Mutating a nanobody against a Haloarcula output domain protein

A glutamate on one strand of the target stood out in the starting model, because the nanobody's CDR2 loop gathered around it with hydrogen bonds and a salt bridge. The target was a halobacterial output domain-containing protein from Haloarcula, possibly just one domain of it. All structures and binding effects described here were computed, and it would take experiments to confirm them.

Target sequence: MMDNTTEHTGTVQNSETIKTAIKRVIANLEGCPASKLGTLSHCVNITNLNDIVSSNPTPDEKAQSVLFSYCGYEVVVYCDRTIEVTA

Starting nanobody: QVQLVESGGGSVQAGGSLRLSCAASGNTSSLILMGWFRQGPGKEREGVASISRRGGRTYYTDSVKGRFTISQDNAKNTIYLQMNSLKPEDTAMYFCAGATNYFGFSLKPEEFDYWGRGTQVTVSS

Predicted starting complex, target first:
């Protein structure tokens, strides 16, 4: 399948904010310092991100996510603190 | 602004197939998720299927899994809904919808920013 060929996965680490985690994952993909990335709150509601990763999901909530575009990537953040990124 | 135009609706016998199309125009680069909703007579609008524009991540409501397939052609800014093994309960006005970001569970209509006018699908016994 060539239509979704570049997928990357990260995890929000202990004591790391969701904002820091997203910037870290994208900065690694870009090969640049996180300070060179655009402002995340311009692309997504930070409160929604915090809500998703602060949840303690039940099985019927594990599909809950935030989907947005950032730095040209499609980013998905899941309740289980997983970050998926597609170029 | 984004405009969404559905096509491909019609009447078919139960067990038949239809393919819906939704062409997007305008500021389509802002869309991250597109999907299909439907509204039957006297019912509330419900989500049917969605697809993320870049990642191709799909979602289907339980009642259509295995029968309907959502797909996209991003070069044409178009999504499709292939509907097989149609049943009378699939009779509804089908709406295309688009979102610039998405928060929550399954398809929630309040999370979609743009809507088409709808195309009628009628499935007779």
């Amino acid at each position: 399948m060539m239509d979704n060929t570049t997928e990357h996965t990260g995890t929000v680490q202990n004591s790391e904010t969701i904002k820091t985690a997203i910037k870290r994952v994208i900065a690694n993909l870009e090969g640049c310092p996180a300070s060179k990335l655009g402002t995340l709150s311009h692309c997504v509601n930070i409160t929604n991100l915090n809500d998703i990763v602060s949840s303690n999901p039940t099985p019927d909530e594990k599909a809950q996510s935030v989907l947005f575009s950032y730095c040209g990537y499609e980013v998905v953040v899941y309740c289980d603190r997983t970050i998926e990124v597609t170029a | 602004q984004v405009q969404l135009v559905e096509s491909g609706g019609g009447s078919v016998q139960a067990g038949g197939s239809l393919r819906l199309s939704c062409a997007a125009s305008g500021n389509t680069s802002s869309l991250i998720l597109m999907g299909w909703f439907r509204q039957g007579p006297g019912k509330e609008r419900e989500g049917v299927a969605s697809i993320s524009r870049r990642g191709g991540r799909t979602y289907y409501t339980d009642s259509v899994k295995g029968r309907f397939t959502i797909s996209q052609d991003n070069a044409k800014n178009t999504i499709y809904l292939q509907m097989n093994s149609l049943k009378p309960e699939d009779t509804a006005m089908y709406f295309c919808a688009g979102a610039t970001n998405y928060f929550g569970f399954s398809l929630k209509p309040e999370e979609f920013d743009y809507w088409g006018r709808g195309t009628q699908v009628t499935v007779s016994s």

That glutamate was target Glu74. Nearby, the binder's CDR1 rested on the target strand around Leu67, while CDR3 paired backbone to backbone with Ser65 and Leu67. Every mutation was made in the binder, on the best design so far.

Round 1 was Arg54Leu + Thr100Asp. Arg54 in CDR2 had hydrogen bonded to the backbone of target Gly72, lain against Glu74 and bonded to it through its own backbone; Thr100 in CDR3 had no steady contact. Predicted affinity fell sharply, and no reliable pose emerged. Leucine's side chain cannot hydrogen bond, and the added negative charge may have suited this acidic target poorly, but the two effects were not separated.

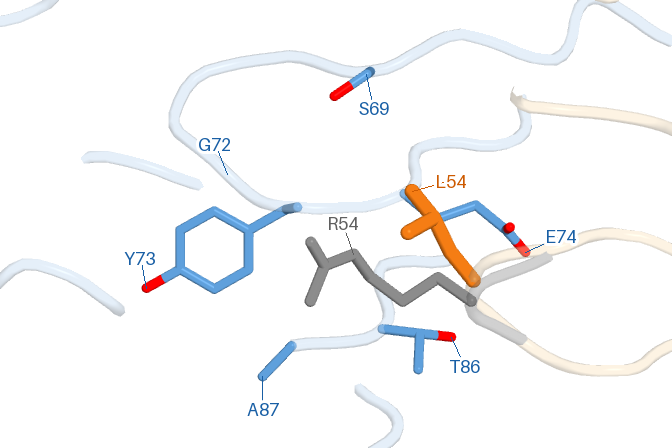
Arg54Leu overlaid on the earlier pose near target Gly72 and Glu74, with the old side chain gray, the new one orange and target residues blue. Dashes in these pictures mark polar contacts in a single prediction; only those that persist from model to model count as bonds in the text.

Round 2 tried Phe105Tyr, at a CDR3 residue that only grazed target Gln64. Predicted binding was essentially unchanged, and phenylalanine stayed. The tyrosine leaned on target Ala63 and Gln64, but that extra contact apparently added little.

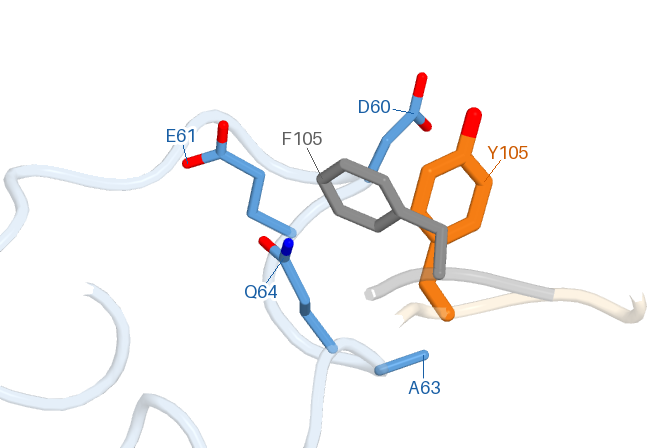
Phe105Tyr beside target Asp60, Ala63 and Gln64.

Round 3 combined Ser52Lys + Gly55Leu + Phe103Leu. In CDR2, Ser52 and the Gly55 backbone had bonded to target Glu74, while Phe103 in CDR3 lay against target Asn48, Ile52 and Val66. The variant ranked far worse and could not be placed with confidence. Larger residues may have crowded the glutamate, or the missing ring may have mattered.

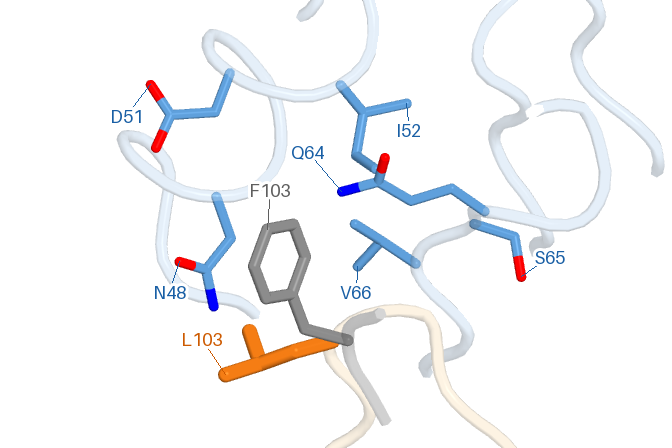
Phe103Leu overlaid on the earlier pose, with target Asn48, Ile52 and Val66.

In round 4, Arg54Phe + Gly104Asp replaced the arginine at target Gly72 and Glu74 and the CDR3 glycine paired with the backbone of target Ser65. The predicted loss was large, with no dependable pose. As in round 1, removing a positive charge while adding a negative one was a plausible cause.

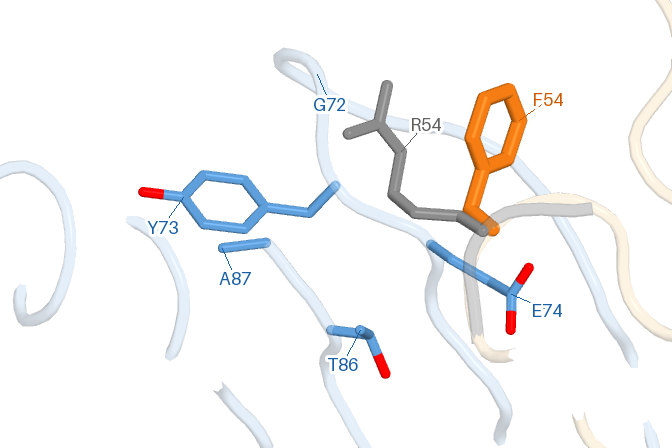
Arg54Phe on the earlier pose, near target Gly72, Glu74 and Thr86.

Round 5 made Phe103Tyr + Gly104His, changing the ring that touched target Asn48, Ile52 and Val66 and the glycine bonded to Ser65. This design ranked better and was carried forward. Tyr103 now paired with the backbone of target Leu67, and His104 rested on target Val66. Binder Tyr102 also gained contacts with target Asn48 and Val66, and binder Phe105 with Leu67. The loop seemed to have resettled along the strand, though neither mutation could be credited alone.

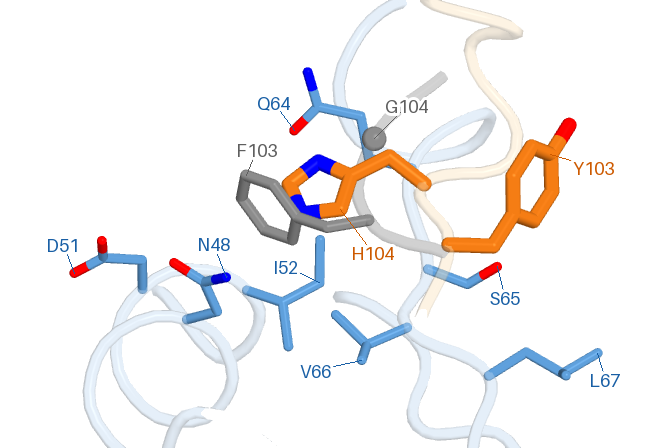
Phe103Tyr + Gly104His with target Asn48, Ser65, Val66 and Leu67.

Round 6 tested Phe105His, where the ring now lay on target Leu67. Predicted binding was reduced. His105 touched target Ser65 and bonded to its backbone, while binder Tyr102 came off target Val66. In this version of the loop, the new bond probably did not repay the lost hydrophobic contact.

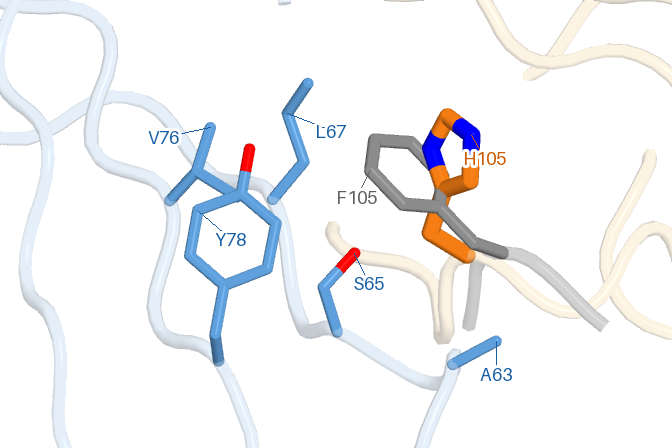
Phe105His near target Ala63, Ser65 and Leu67.

Round 7 was Arg54Tyr + Arg57Gly. Arg54 had lain against target Glu74, Thr86 and Ala87. Arg57, also in CDR2, had formed salt bridges with target Glu7, Glu74 and Glu84, covered Val76 and bonded to Thr86. The pair was expected to reduce affinity greatly, and gave no trustworthy pose. Losing both arginines likely left the glutamate cluster without its charge partners.

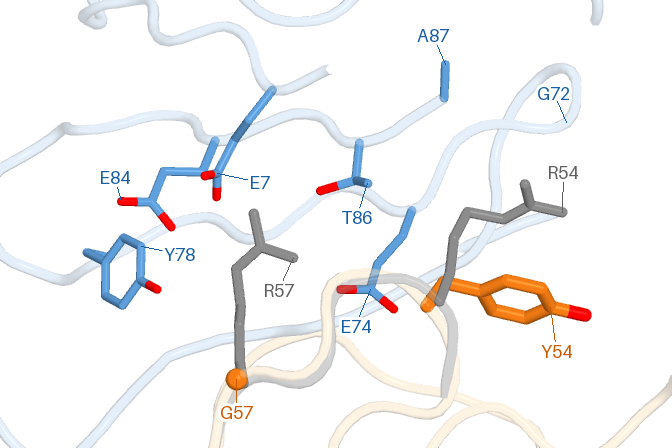
Arg54Tyr + Arg57Gly on the earlier pose, among target Glu7, Glu74 and Glu84.

Round 8 paired Gly55Ser + Asn101Pro. The Gly55 backbone had bonded to target Glu74, and Asn101 in CDR3 had brushed target Cys43, Leu67, Phe68 and Ser69. Predicted affinity dropped steeply, leaving the pose uncertain. Both mutations restrict backbone shape, so either loop could have been distorted.

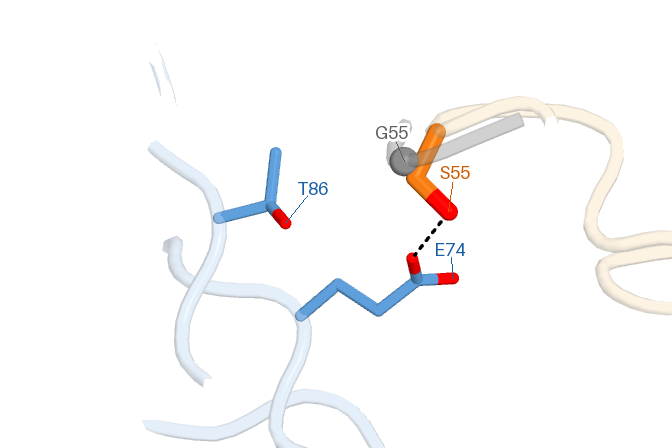
Gly55Ser beside target Glu74 and Thr86.

Round 9 changed the same lightly touching asparagine alone, as Asn101Val. It brought a predicted gain and was kept. Val101 sat against target Phe68, while in CDR1 Ile32 regained target Phe68 and Ser69 and Leu33 regained target Leu67. Binder Tyr102 gave up target Asn48 and Val66, and binder Tyr103 lost its backbone bond. A compact nonpolar side chain probably suited the aromatic neighbor better than an amide did.

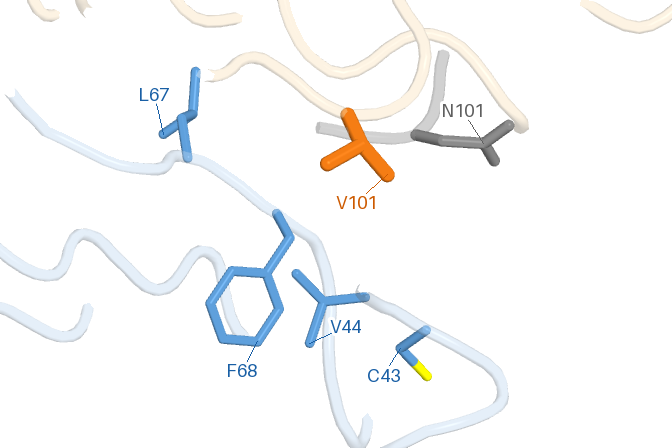
Asn101Val with target Cys43, Val44, Leu67 and Phe68.

Round 10 tried Tyr102Leu, at a CDR3 residue paired with the backbone of target Leu67. It ranked worse. Leucine kept that pairing, but binder His104 lost the backbone bond it had by then formed with target Ser65, suggesting a disturbance further along the loop.

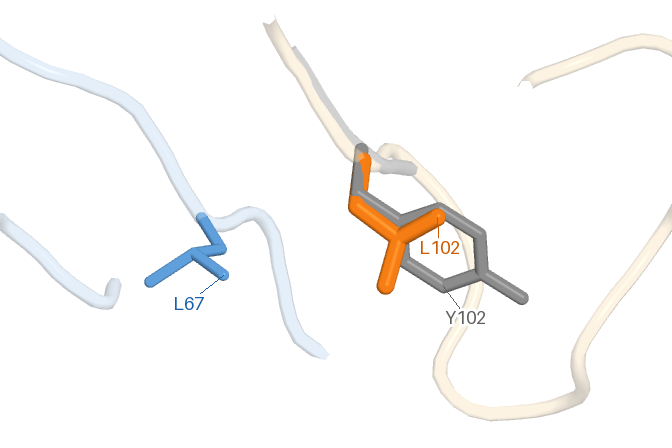
Tyr102Leu next to target Leu67.

Round 11 repeated Phe105His, now with Val101 present and the phenylalanine only skimming target Ala63, Gln64, Ser65 and Leu67. Predicted affinity fell. Histidine kept just a faint touch on target Ser65, and such weak contacts did little to explain the loss.

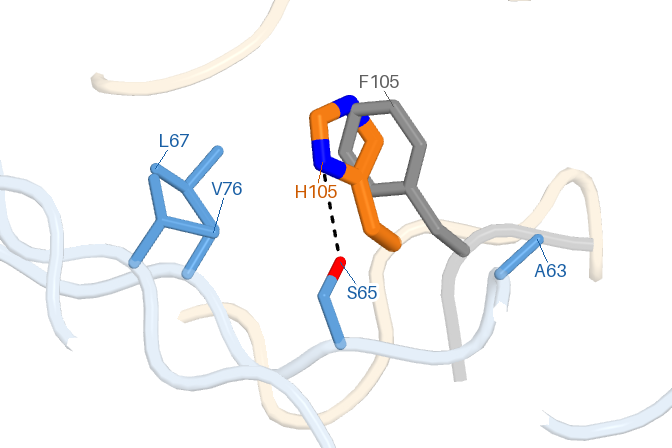
Phe105His with target Ala63, Ser65, Leu67 and Val76.

In round 12 came Ser52Arg + Arg54Phe. Ser52 had touched target Leu67 and bonded to Glu74, and Arg54 had engaged target Gly72, Glu74 and Ala87. Predicted binding was greatly reduced, with no clear pose. The loop's net charge was preserved, which suggested that placement and size mattered as well as charge.

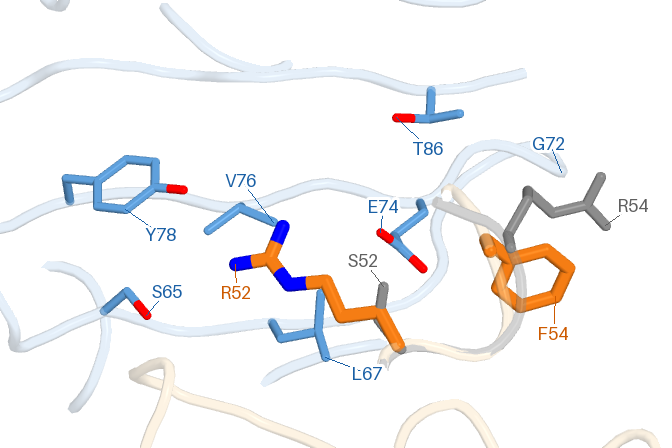
Ser52Arg + Arg54Phe on the earlier pose, near target Leu67, Gly72 and Glu74.

Round 13 made Ile32Val + His104Arg. Ile32 had spanned target Leu67, Phe68, Ser69 and Glu74, and His104 had paired with the backbone of target Ser65. A large predicted loss followed. Val32 reached only target Leu67 and Phe68, and binder Leu33 and Ser52 came away from Leu67. Arg104 kept the backbone bond and touched target Gln64. Thinner packing around CDR1 was a plausible cause, although the arginine could have contributed.

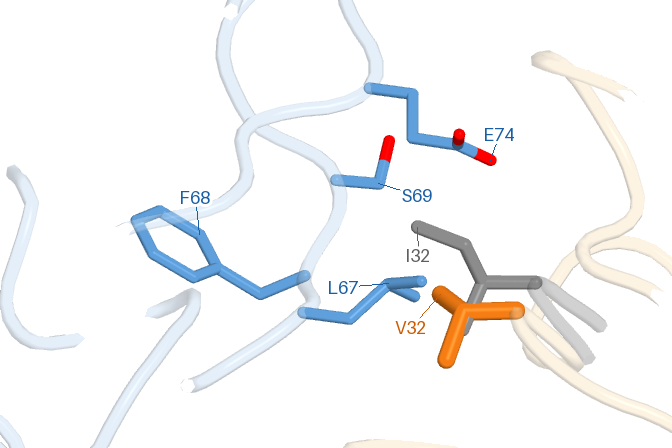
Ile32Val with target Leu67, Phe68, Ser69 and Glu74.

Round 14, Gly55Asp + His104Trp, altered residues whose backbones bonded to target Glu74 and Ser65, respectively. It ranked far worse and yielded no convincing complex. Aspartate may have been repelled by the glutamate, and tryptophan may have been too bulky beside the strand.

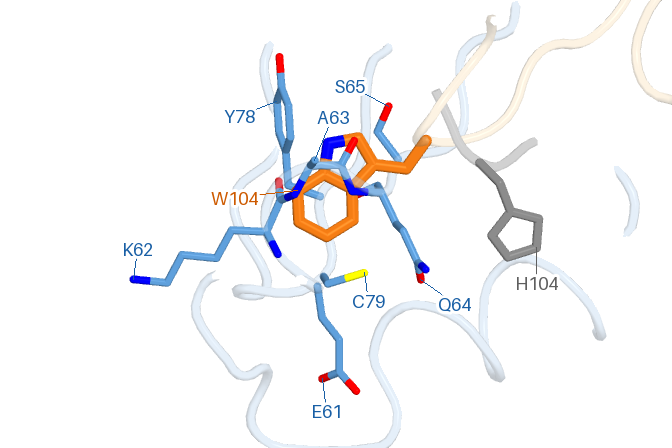
His104Trp on the earlier pose, near target Gln64, Ser65 and Tyr78.

Round 15 combined Arg54Phe + Val101Gly, replacing the arginine at target Gly72 and Glu74 and the valine on target Phe68. Predicted affinity fell a long way, and the binder had no well-defined placement. Both loops probably lost support, in unknown shares.

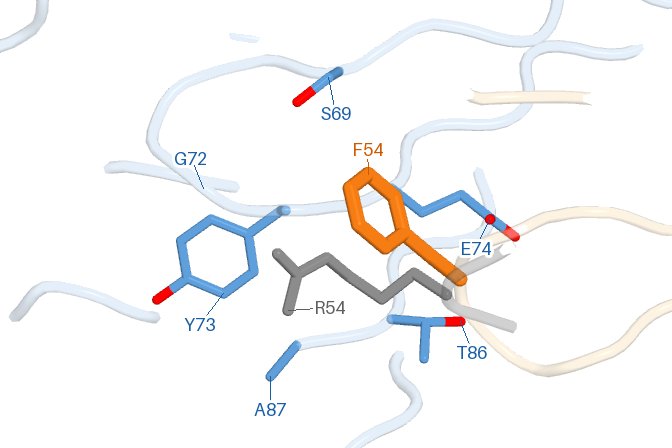
Arg54Phe on the earlier pose, with target Ser69, Gly72 and Glu74.

Round 16 tested Arg53Phe, at a CDR2 residue in only glancing contact with target Glu74. The mutation was expected to reduce affinity. Phenylalanine touched the glutamate just as lightly, so contacts did not explain the result; weaker long-range attraction to the acidic surface was one possibility.

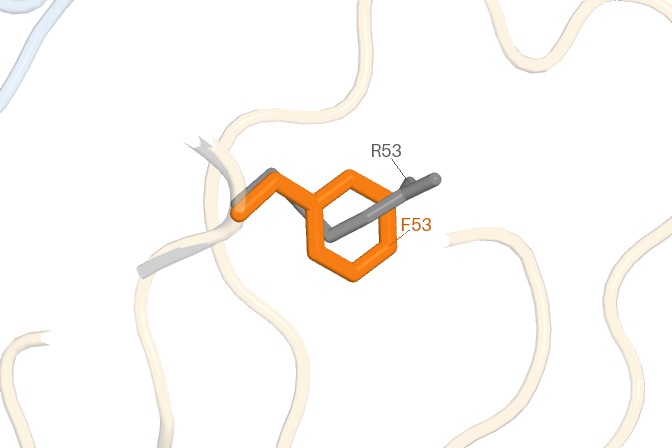
Arg53Phe, with no target residue close enough to draw.

Round 17 was Tyr102Leu + His104Gly + Phe105His. Tyr102 and His104 had paired with the backbones of target Leu67 and Ser65, and Phe105 had skimmed the surface around target Gln64. Predicted binding improved, making this the best design so far. Both backbone bonds survived, Leu102 also nestled against target Leu67, His105 met target Ala63, and binder Tyr103 reached target Asn45, though binder Ser52 left Leu67. Tyr102Leu and Phe105His had each ranked worse alone on the same parent. Restoring glycine may have let the loop accommodate them, but His104Gly was not tested by itself.

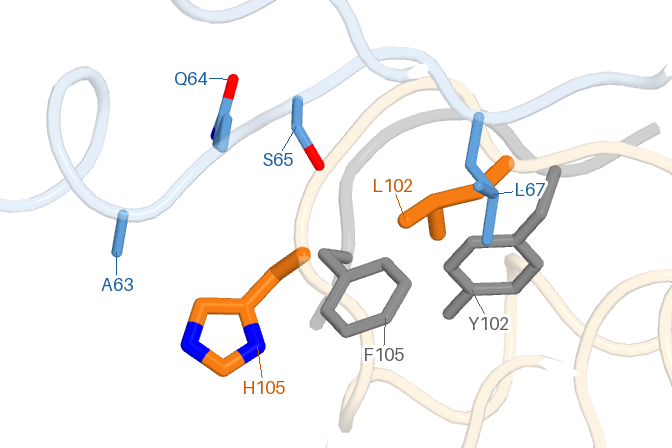
Tyr102Leu + Phe105His with target Ala63, Gln64, Ser65 and Leu67.

Round 18 tried Tyr59Ser, at a CDR2 position without steady target contact. Predicted affinity rose, and the serine was kept. It made no steady contact either, so the interface offered no direct explanation.

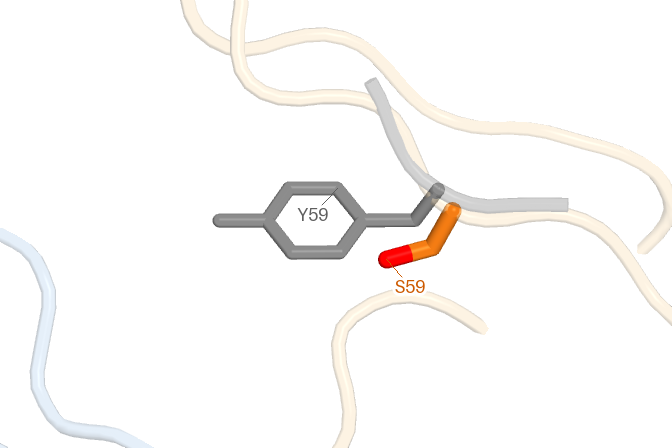
Tyr59Ser, with no target residue near enough to be shown.

That design was the overall best, ranking far better than the start and having a confidently predicted interface. It carried Tyr59Ser + Asn101Val + Tyr102Leu + Phe103Tyr + Phe105His, with position 104 back at glycine.

Final nanobody: QVQLVESGGGSVQAGGSLRLSCAASGNTSSLILMGWFRQGPGKEREGVASISRRGGRTSYTDSVKGRFTISQDNAKNTIYLQMNSLKPEDTAMYFCAGATVLYGHSLKPEEFDYWGRGTQVTVSS

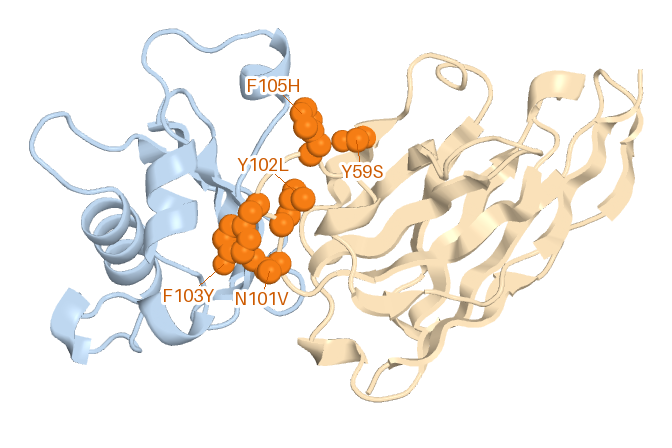
The final complex, with the target pale blue, the binder pale orange and side chains that differ from the start as orange spheres.

On this target, the predictions favored a positively charged CDR2 with small residues close to target Glu74. Binder Ser52 and Gly55 bonded to that glutamate, Arg54 engaged it along with target Gly72, and Arg57 bridged to target Glu7 and Glu84. Every variant that changed one of these ranked far worse, though always with other mutations present. Around target Leu67 and Phe68, the models preferred aliphatic side chains: binder Ile32, Leu33, Val101 and, in the final loop, Leu102.

In CDR3, they favored backbone pairing from binder Leu102 and Gly104 to target Leu67 and Ser65. Tyrosine at 103 supplied a ring against target Val44, Asn45, Asn48 and Val66 and a hydrogen bond to the Asn45 backbone, while histidine at 105 ended up bonded to target Asp60. The predictions argued against removing CDR2 arginines, adding bulk or negative charge beside the glutamate, and adopting Leu102 or His105 singly, since those paid off only together and with Gly104.